The target is a DinB family protein from Bacillales.

Target sequence: MRTILNMYNHLEWANQRILELLQSIEFENEKAIRLFSHILLAEQVWFTRLKGEDSSQISIWSDIDVAACAKIAKQNEESYSLLLKELTNSDLDLIISYKNSKGKEFVTSVGDILTHIALHGQYHRGQINQLVRRNGIEPVNIDYITLVR

Starting minibinder sequence: SPEFSKEEQERFLKLFRQGLAMAKAKNVEISPEQEAAAIRGAQNALEQGNKEKLIRQVKVVFGFDEETVKRMRQMTLSEIKDEIKGHLDEHQ

This is the structural model for those sequences.
């Protein structure tokens, strides 16, 4: 559990830094905003799956603005904070069933789902930094080691 | 009711493994890593006497609906074991 909690402390910190970057820039970078919204919507889909609920109504790709991203980020932080507070080490081996967009059924442990969410977000934050750099904007530091040192 | 003996836990886990095999035969994607996690999760729930966690894992493996889960909450662990054994026999 300690490593999972540290990954989610990083997730919250890194999402906030990306959000502040996107709020601060005057130009519209539709691709960067779309990637950030994808991070947040995927967090919401996986949270719904972790609760054992149907996620089919949640799109992981949507054209939403930065203000909507801010709201979803805050909602996700509250949801995952409550979930993680209740989890124990033995809960990481509990399994969840879900279907992908093609209707294929999977079984995956809580631990691997939580790990995937954190890694998935970091992958796309790297893409966002690349996009903003191409437009002459300084990328934000989102490295895990920067948070913990 | 009395704690599930180690022998009863092993019998339950044998049935649980058969449920996993049945789910894979029905095209549910379960990698070896996720199968190992499922077995550890069920074993931990049995050792802790945590009936609610065990019912949740059984629901996932056997594809039970919420009405069955509701009924299982009123059962002993021994009755749950008999229920899943009956389900396996019916689908053999």
């Amino acid at each position: 559990m300690r490593t999972i909690l540290n990954m989610y402390n990083h997730l919250e910190w890194a999402n906030q830094r990306i959000l502040e970057l996107l709020q601060s820039i005057e130009f519209e970078n539709e691709k960067a905003i779309r990637l950030f919204s994808h991070i947040l919507l995927a967090e919401q889909v996986w949270f719904t799956r972790l609760k054992g609920e149907d996620s089919s109504q949640i799109s992981i790709w949507s054209d939403i603005d930065v203000a909507a991203c801010a709201k979803i980020a805050k909602q996700n932080e509250e949801s995952y904070s409550l979930l993680l507070k209740e989890l124990t080490n033995s809960d990481l081996d509990l399994i969840i069933s879900y279907k992908n967009s093609k209707g294929k059924e999977f079984v995956t442990s809580v631990g691997d789902i939580l790990t995937h969410i954190a890694l998935h977000g970091q992958y796309h934050r790297g893409q966002i930094n690349q996009l903003v750099r191409r437009n002459g904007i300084e990328p934000v530091n989102i490295d895990y080691i920067t948070l913990v040192r | 009711s009395p704690e599930f003996s180690k022998e009863e836990q092993e019998r339950f886990l044998k049935l649980f493994r058969q449920g996993l095999a049945m789910a894979k035969a029905k095209n549910v994607e379960i990698s070896p890593e996720q199968e190992a996690a499922a077995i550890r999760g069920a074993q931990n729930a049995l050792e802790q006497g945590n009936k609610e966690k065990l019912i949740r894992q059984v629901k996932v493996v056997f594809g039970f609906d919420e009405e069955t889960v509701k009924r299982m909450r009123q059962m002993t662990l021994s009755e749950i074991k008999d229920e899943i054994k009956g389900h396996l026999d019916e689908h053999q």

Nothing here is measured in a lab: the structures are predicted, and every outcome is judged from the computed interface.

## Position 43 in helix 2

What does Gln43Arg do for the binder? It is predicted to strengthen binding. Neither glutamine nor arginine makes a lasting contact with the target here, so the contacts do not explain the gain. This variant becomes the parent sequence, the running best on which new mutations are made and judged.

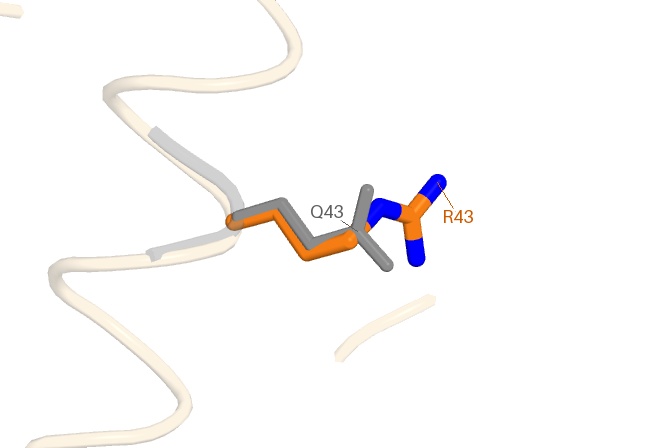
Gln43Arg, with the old side chain gray and the new one orange; target residues, blue in close-ups, are too distant to appear here. Throughout, dashed lines are the polar contacts of just the one model drawn; the text counts only contacts that most of the models share.

## Near the N-terminus

Does Glu3Val make a difference? The variant scores about level with the parent sequence. This binder loop position has no stable contact with the target, whether charged or hydrophobic, and Glu3 stays.

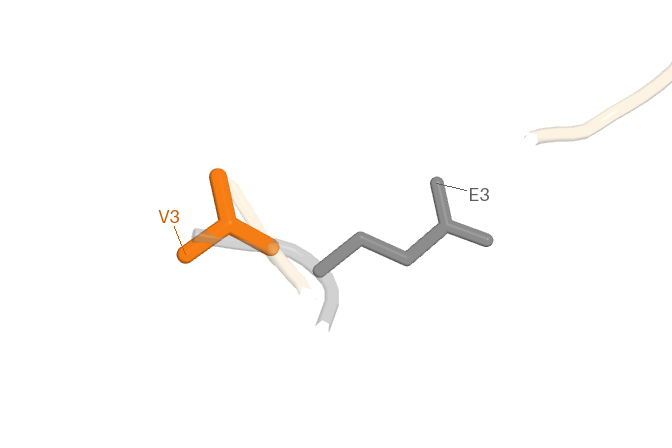
Glu3Val, with no target residue near enough to draw.

## A loop glycine

What happens when Gly63Ser adds a side chain to a binder loop? Predicted binding is essentially unchanged. Glycine has no regular partner, and serine only grazes target Glu105, while binder Val60 loses its packing against target Val107. The mutation is not kept.

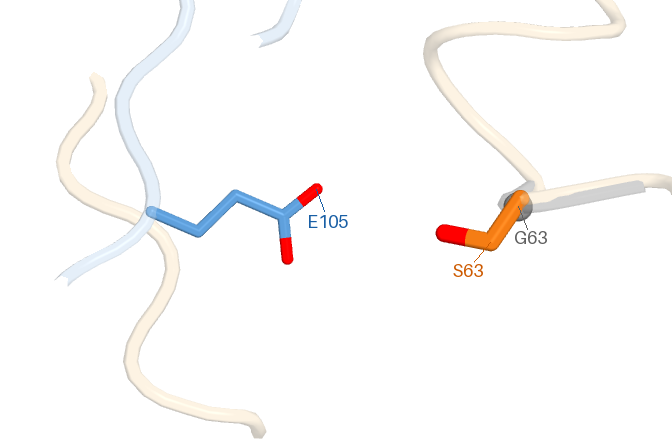
Gly63Ser beside target Glu105.

## Across helices 2 and 3

How does Glu33Asn + Ala37Met + Gln57Asn fare? It is expected to be a much weaker binder. Helix 2 actually gains contacts: binder Asn33 forms a new hydrogen bond to target Asp112, and Met37 presses against target Asp93 and Ser109, which alanine hardly reaches.

However, binder Gln57 in the parent sequence rests on target Leu94 and hydrogen bonds to the backbone of Ile95. Asparagine, a carbon shorter, only brushes them. Binder Gln34 also loses a hydrogen bond to target Ser109. These losses may outweigh the gains, though no mutation can be blamed alone. All three are dropped.

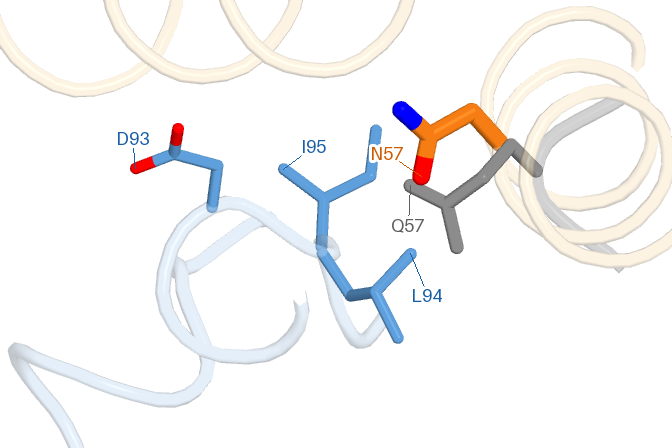
Gln57Asn with target Asp93, Leu94 and Ile95.

## Helix 1 and the following loop

What comes of Gln9Lys + Ser31Ala? The calculation favors the pair, and both join the parent sequence. Neither position holds a target contact before or after, but new packing appears elsewhere: binder Ala37, Lys53 and Gln57 settle against target Asp93, Leu94 and Ile95, respectively. The benefit may be indirect, and it cannot be assigned to either mutation.

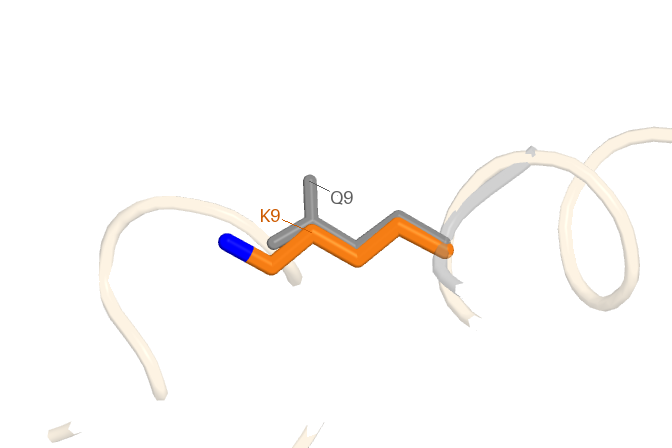
Gln9Lys, with no target residue in drawing range.

## Positions 28, 30 and 37

How does the interface respond to Val28His + Ile30Val + Ala37Trp? By the model, this variant is far less likely to bind. It cannot be placed reliably on the target, so its contacts are unknown.

In the parent sequence, binder Val28, Ile30 and Ala37 lie against target Glu105, Val107 and Asp93, respectively. Tryptophan may be too large for the alanine's space, though the loop mutations could also contribute. None is carried forward.

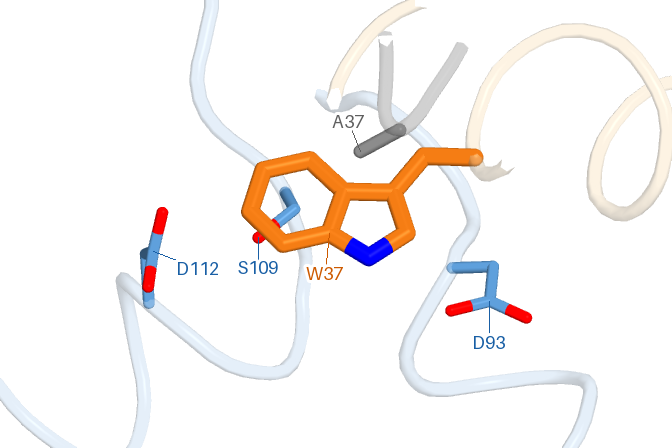
Ala37Trp with target Asp93, Ser109 and Asp112.

## Mutations in three helices

Where does Met22Leu + Ala38Gly + Lys81Ala land? It scores above the parent sequence and replaces it. Binder positions 22 and 81 have no steady target partner in either form. In helix 2, Ala38 sits against target Ile95, whereas glycine only skims Ile95 and Asp93.

Binder Val28 gains packing with target Phe106, and binder Val60 with target Ile96, while the binder's Asn27, Ala37 and Lys53 give up contacts. Removing a methyl group might let the binder settle differently, but Ala38Gly is never tested alone.

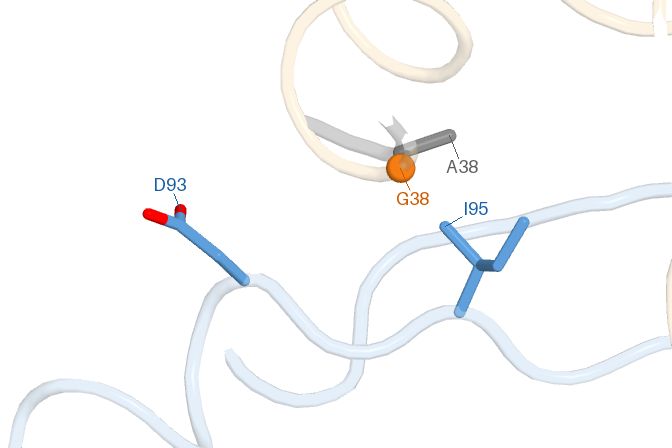
Ala38Gly with target Asp93 and Ile95.

## An aromatic ring in helix 3

What is the effect of Gln57Trp? It is predicted to weaken binding sharply. Tryptophan lies against target Leu94 and Ile95, but glutamine's hydrogen bond to the Ile95 backbone is gone. Binder Asn44 and Gln48 also lose their contacts with target Ser90.

Asparagine at position 57 misses the same backbone bond, which suggests that this target strand needs a polar group with glutamine's reach. Gln57 stays.

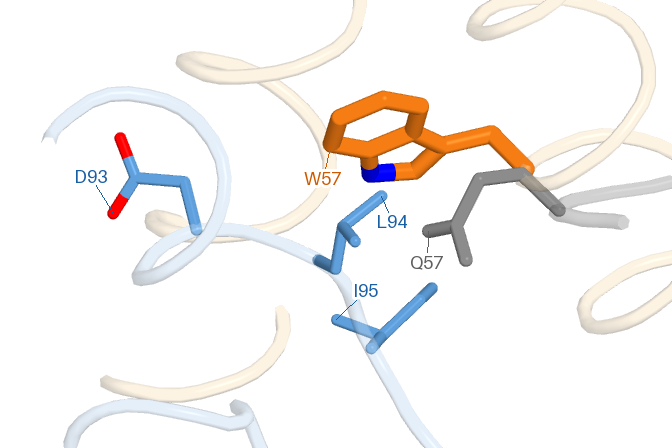
Gln57Trp with target Asp93, Leu94 and Ile95.

## An amide at position 29

What follows when Glu29Asn removes a charge from the binder's loop? The prediction hardly moves. Glutamate's salt bridge and packing with target Lys104 disappear, but asparagine keeps the backbone-to-backbone hydrogen bonds with target Glu105 and Val107 and still leans on Phe106.

That strand-like pairing, which does not require a charged side chain, may matter more than the salt bridge. The parent sequence keeps Glu29.

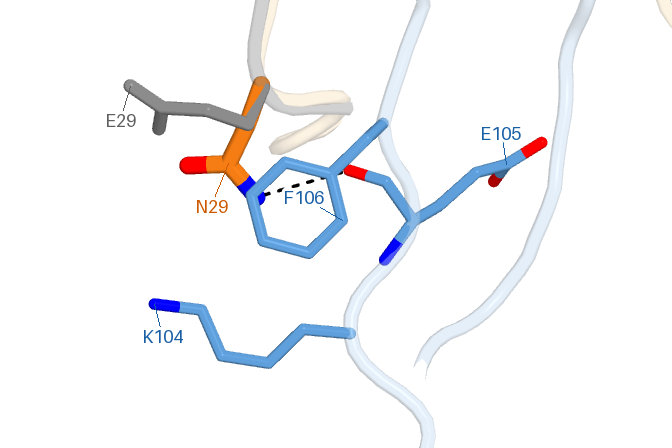
Glu29Asn with target Lys104, Glu105 and Phe106.

## Methionine at position 29

And what about the hydrophobic mutation Glu29Met? It scores about the same as the parent sequence and is not adopted. Like glutamate, methionine lies along target Lys104 and Phe106 and preserves the backbone pairing. It cannot form the salt bridge, which again appears dispensable.

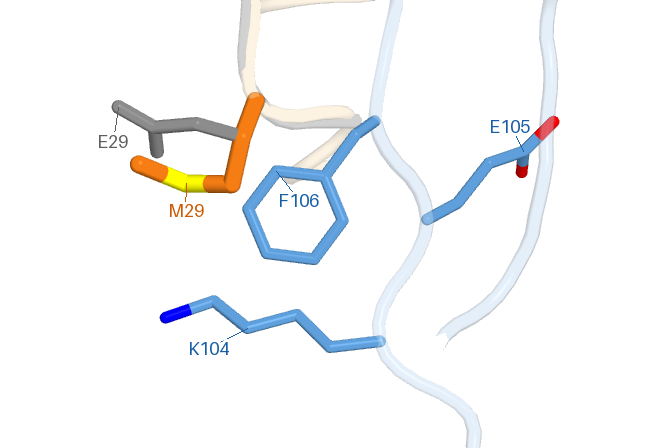
Glu29Met with target Lys104, Glu105 and Phe106.

## Positions 20 and 41

What does the model make of Leu20Trp + Gly41Lys? The pair is strongly disfavored, and no dependable binding arrangement emerges. In the parent sequence, binder Leu20 just reaches target Ile95, and binder Gly41 grazes target Asp93 and Leu94.

A light contact need not mean spare room. Lysine may crowd the spot where helix 2 passes the target, or tryptophan may disturb the binder's own packing. Neither is kept.

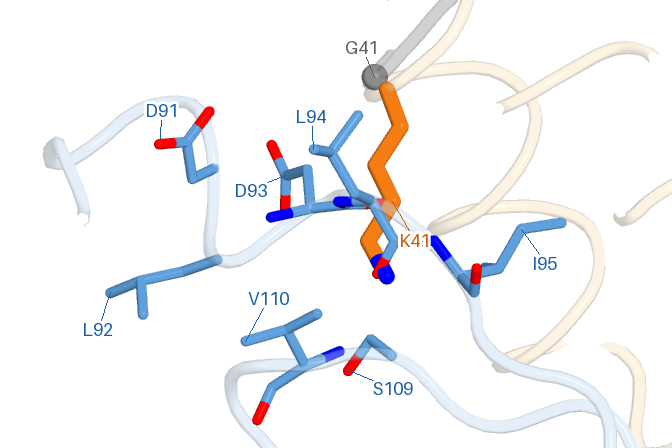
Gly41Lys laid onto the earlier design's pose, with target residues including Asp93, Leu94 and Ile95.

## Three hydrophobic positions

How does Phe16Ile + Val28Tyr + Val60Met compare? It scores far below the parent sequence and is set aside. Binder Tyr28 adds a hydrogen bond to target Glu105 but loses valine's packing with Phe106. Binder Met60 keeps target Ile96 and Ser97 but lets go of Ile95, and binder Ile16 lacks phenylalanine's faint contact with that same residue.

Poorer coverage of the target's hydrophobic Ile95 and Phe106 is a plausible cause, although the mutations' effects cannot be separated.

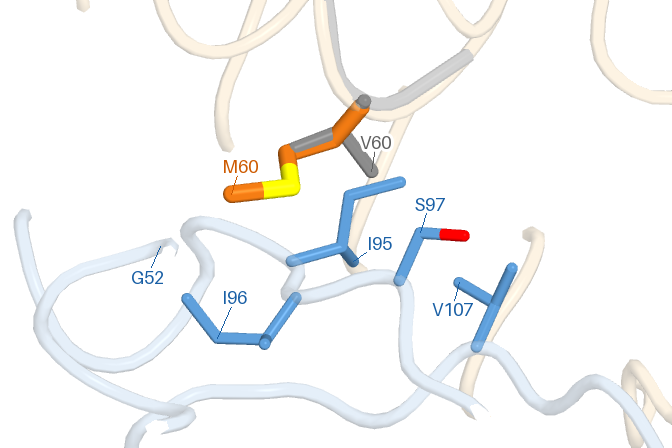
Val60Met with target Gly52, Ile95, Ile96, Ser97 and Val107.

## A longer amide in helix 2

Does Asn44Gln change the picture? Expected binding stays about the same. Both amides rest against target Ser90, and binder Lys53 picks up packing with target Leu94 to no clear advantage. Asn44 remains.

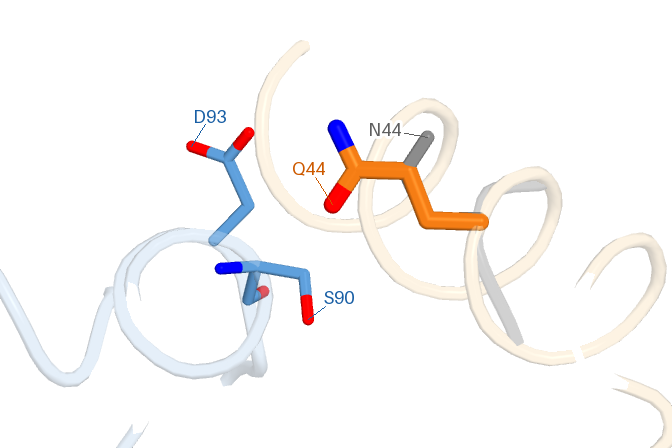
Asn44Gln with target Ser90 and Asp93.

## Two branched side chains

What results from Glu29Ile + Ala37Leu? The model rates it far less likely to bind and finds no trustworthy placement, so the parent sequence stands. Binder Glu29 normally pairs with the target strand at Glu105 and Val107, while binder Ala37 lightly meets target Asp93 and Ser109.

Suspicion falls on leucine, since every variant that enlarges position 37 scores far lower. Each carries other mutations, however, and branched isoleucine may not suit position 29 as asparagine and methionine do.

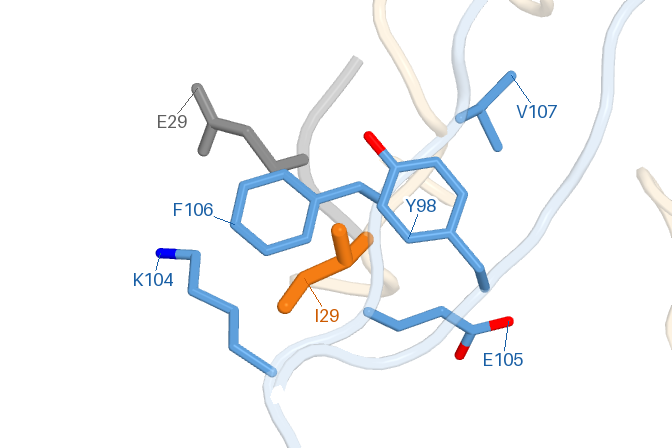
Glu29Ile laid onto the earlier design's pose, with target Tyr98 and Lys104 through Val107.

## Two charged positions

Does Glu29Asp + Lys59Val shift the balance? The calculation shows no real preference, and the pair is not retained. The shorter aspartate loses the salt bridge to target Lys104 but keeps the backbone pairing and the contact with target Phe106. Binder Asn27 now hydrogen bonds to that lysine, perhaps compensating. At binder position 59, only a glancing contact with target Gly52 is lost.

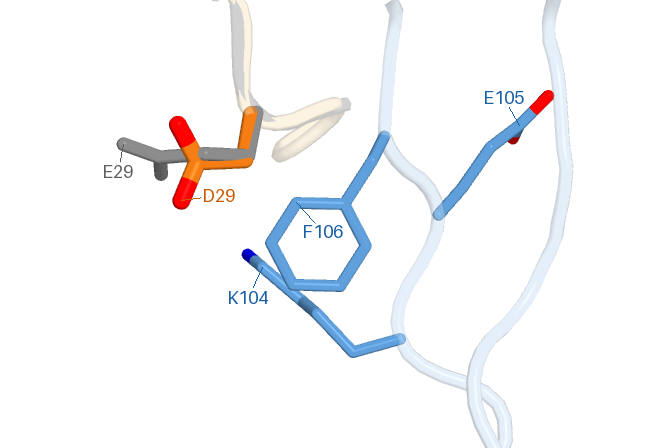
Glu29Asp with target Lys104, Glu105 and Phe106.

## Rings at positions 20 and 34

How does Leu20Tyr + Gln34His turn out? A much weaker binder is expected, and both mutations are discarded. Binder Tyr20 makes fuller contact with target Ile95 than leucine does. Binder His34 keeps glutamine's packing with target Thr108 and its hydrogen bond to Asp112, and adds a bond to the backbone of target Val107.

Missing are glutamine's hydrogen bonds to target Ser109, including its backbone. That loss may explain the drop, though the bulkier tyrosine could share responsibility.

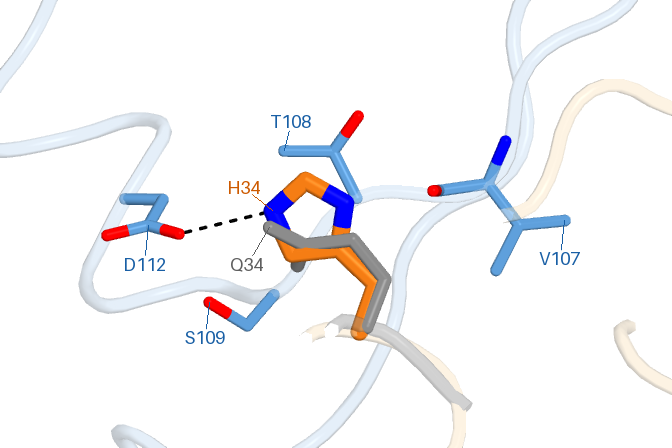
Gln34His with target Val107, Thr108, Ser109 and Asp112.

## Alanine at position 44

What does trimming a side chain with Asn44Ala do? It leaves predicted binding about where it is, and the mutation is not taken up. Alanine scarcely reaches target Ser90, while binder Asn27 gains a hydrogen bond to target Lys104. With glutamine also tolerated, position 44 appears undemanding.

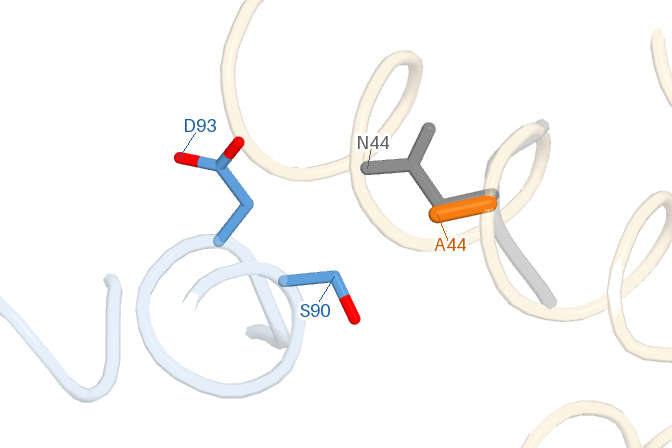
Asn44Ala with target Ser90 and Asp93.

## What this target wants

The best design carries Gln9Lys + Met22Leu + Ser31Ala + Ala38Gly + Gln43Arg + Lys81Ala. It scores far above the start, with a confidently predicted interface.

Final sequence: SPEFSKEEKERFLKLFRQGLALAKAKNVEIAPEQEAAGIRGARNALEQGNKEKLIRQVKVVFGFDEETVKRMRQMTLSEIADEIKGHLDEHQ

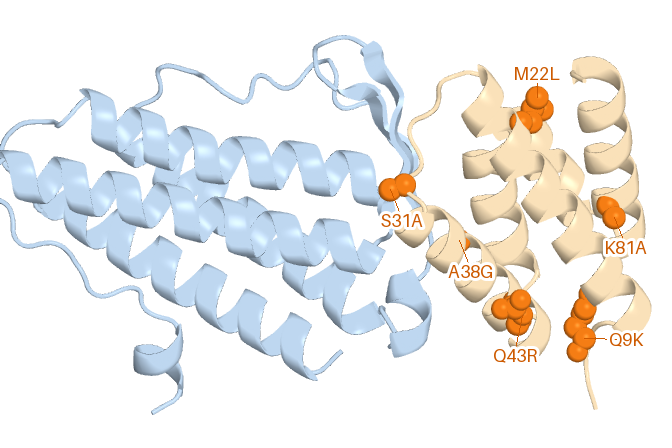
The final complex, with the target pale blue, the binder pale orange and side chains that differ from the start as orange spheres.

The predictions favor a binder that hydrogen bonds to the backbone of the target's strands and covers their hydrophobic side chains. Glutamine is preferred at binder position 34, facing target Ser109 and Asp112, and at 57, facing the backbone of target Ile95. Compact hydrophobic residues suit binder positions 28, 30 and 60, against target Phe106, Val107 and the Ile95 to Ser97 stretch, respectively. Binder position 29 pairs through its backbone and accepts glutamate, aspartate, asparagine or methionine.

Alongside, binder Arg40 and Lys53 form salt bridges with target Asp93 and Asp91, and binder Gln48 hydrogen bonds to target Ser90, though no variant tests these positions.

The calculation favors keeping binder positions 37, 38 and 41 small and avoiding large aromatics at 20, on evidence from combined mutations. It disfavors variants that give up either key glutamine's hydrogen bonds, even when they add packing. The predicted gains all come from variants that leave the main contact residues in place and change positions beside or away from them.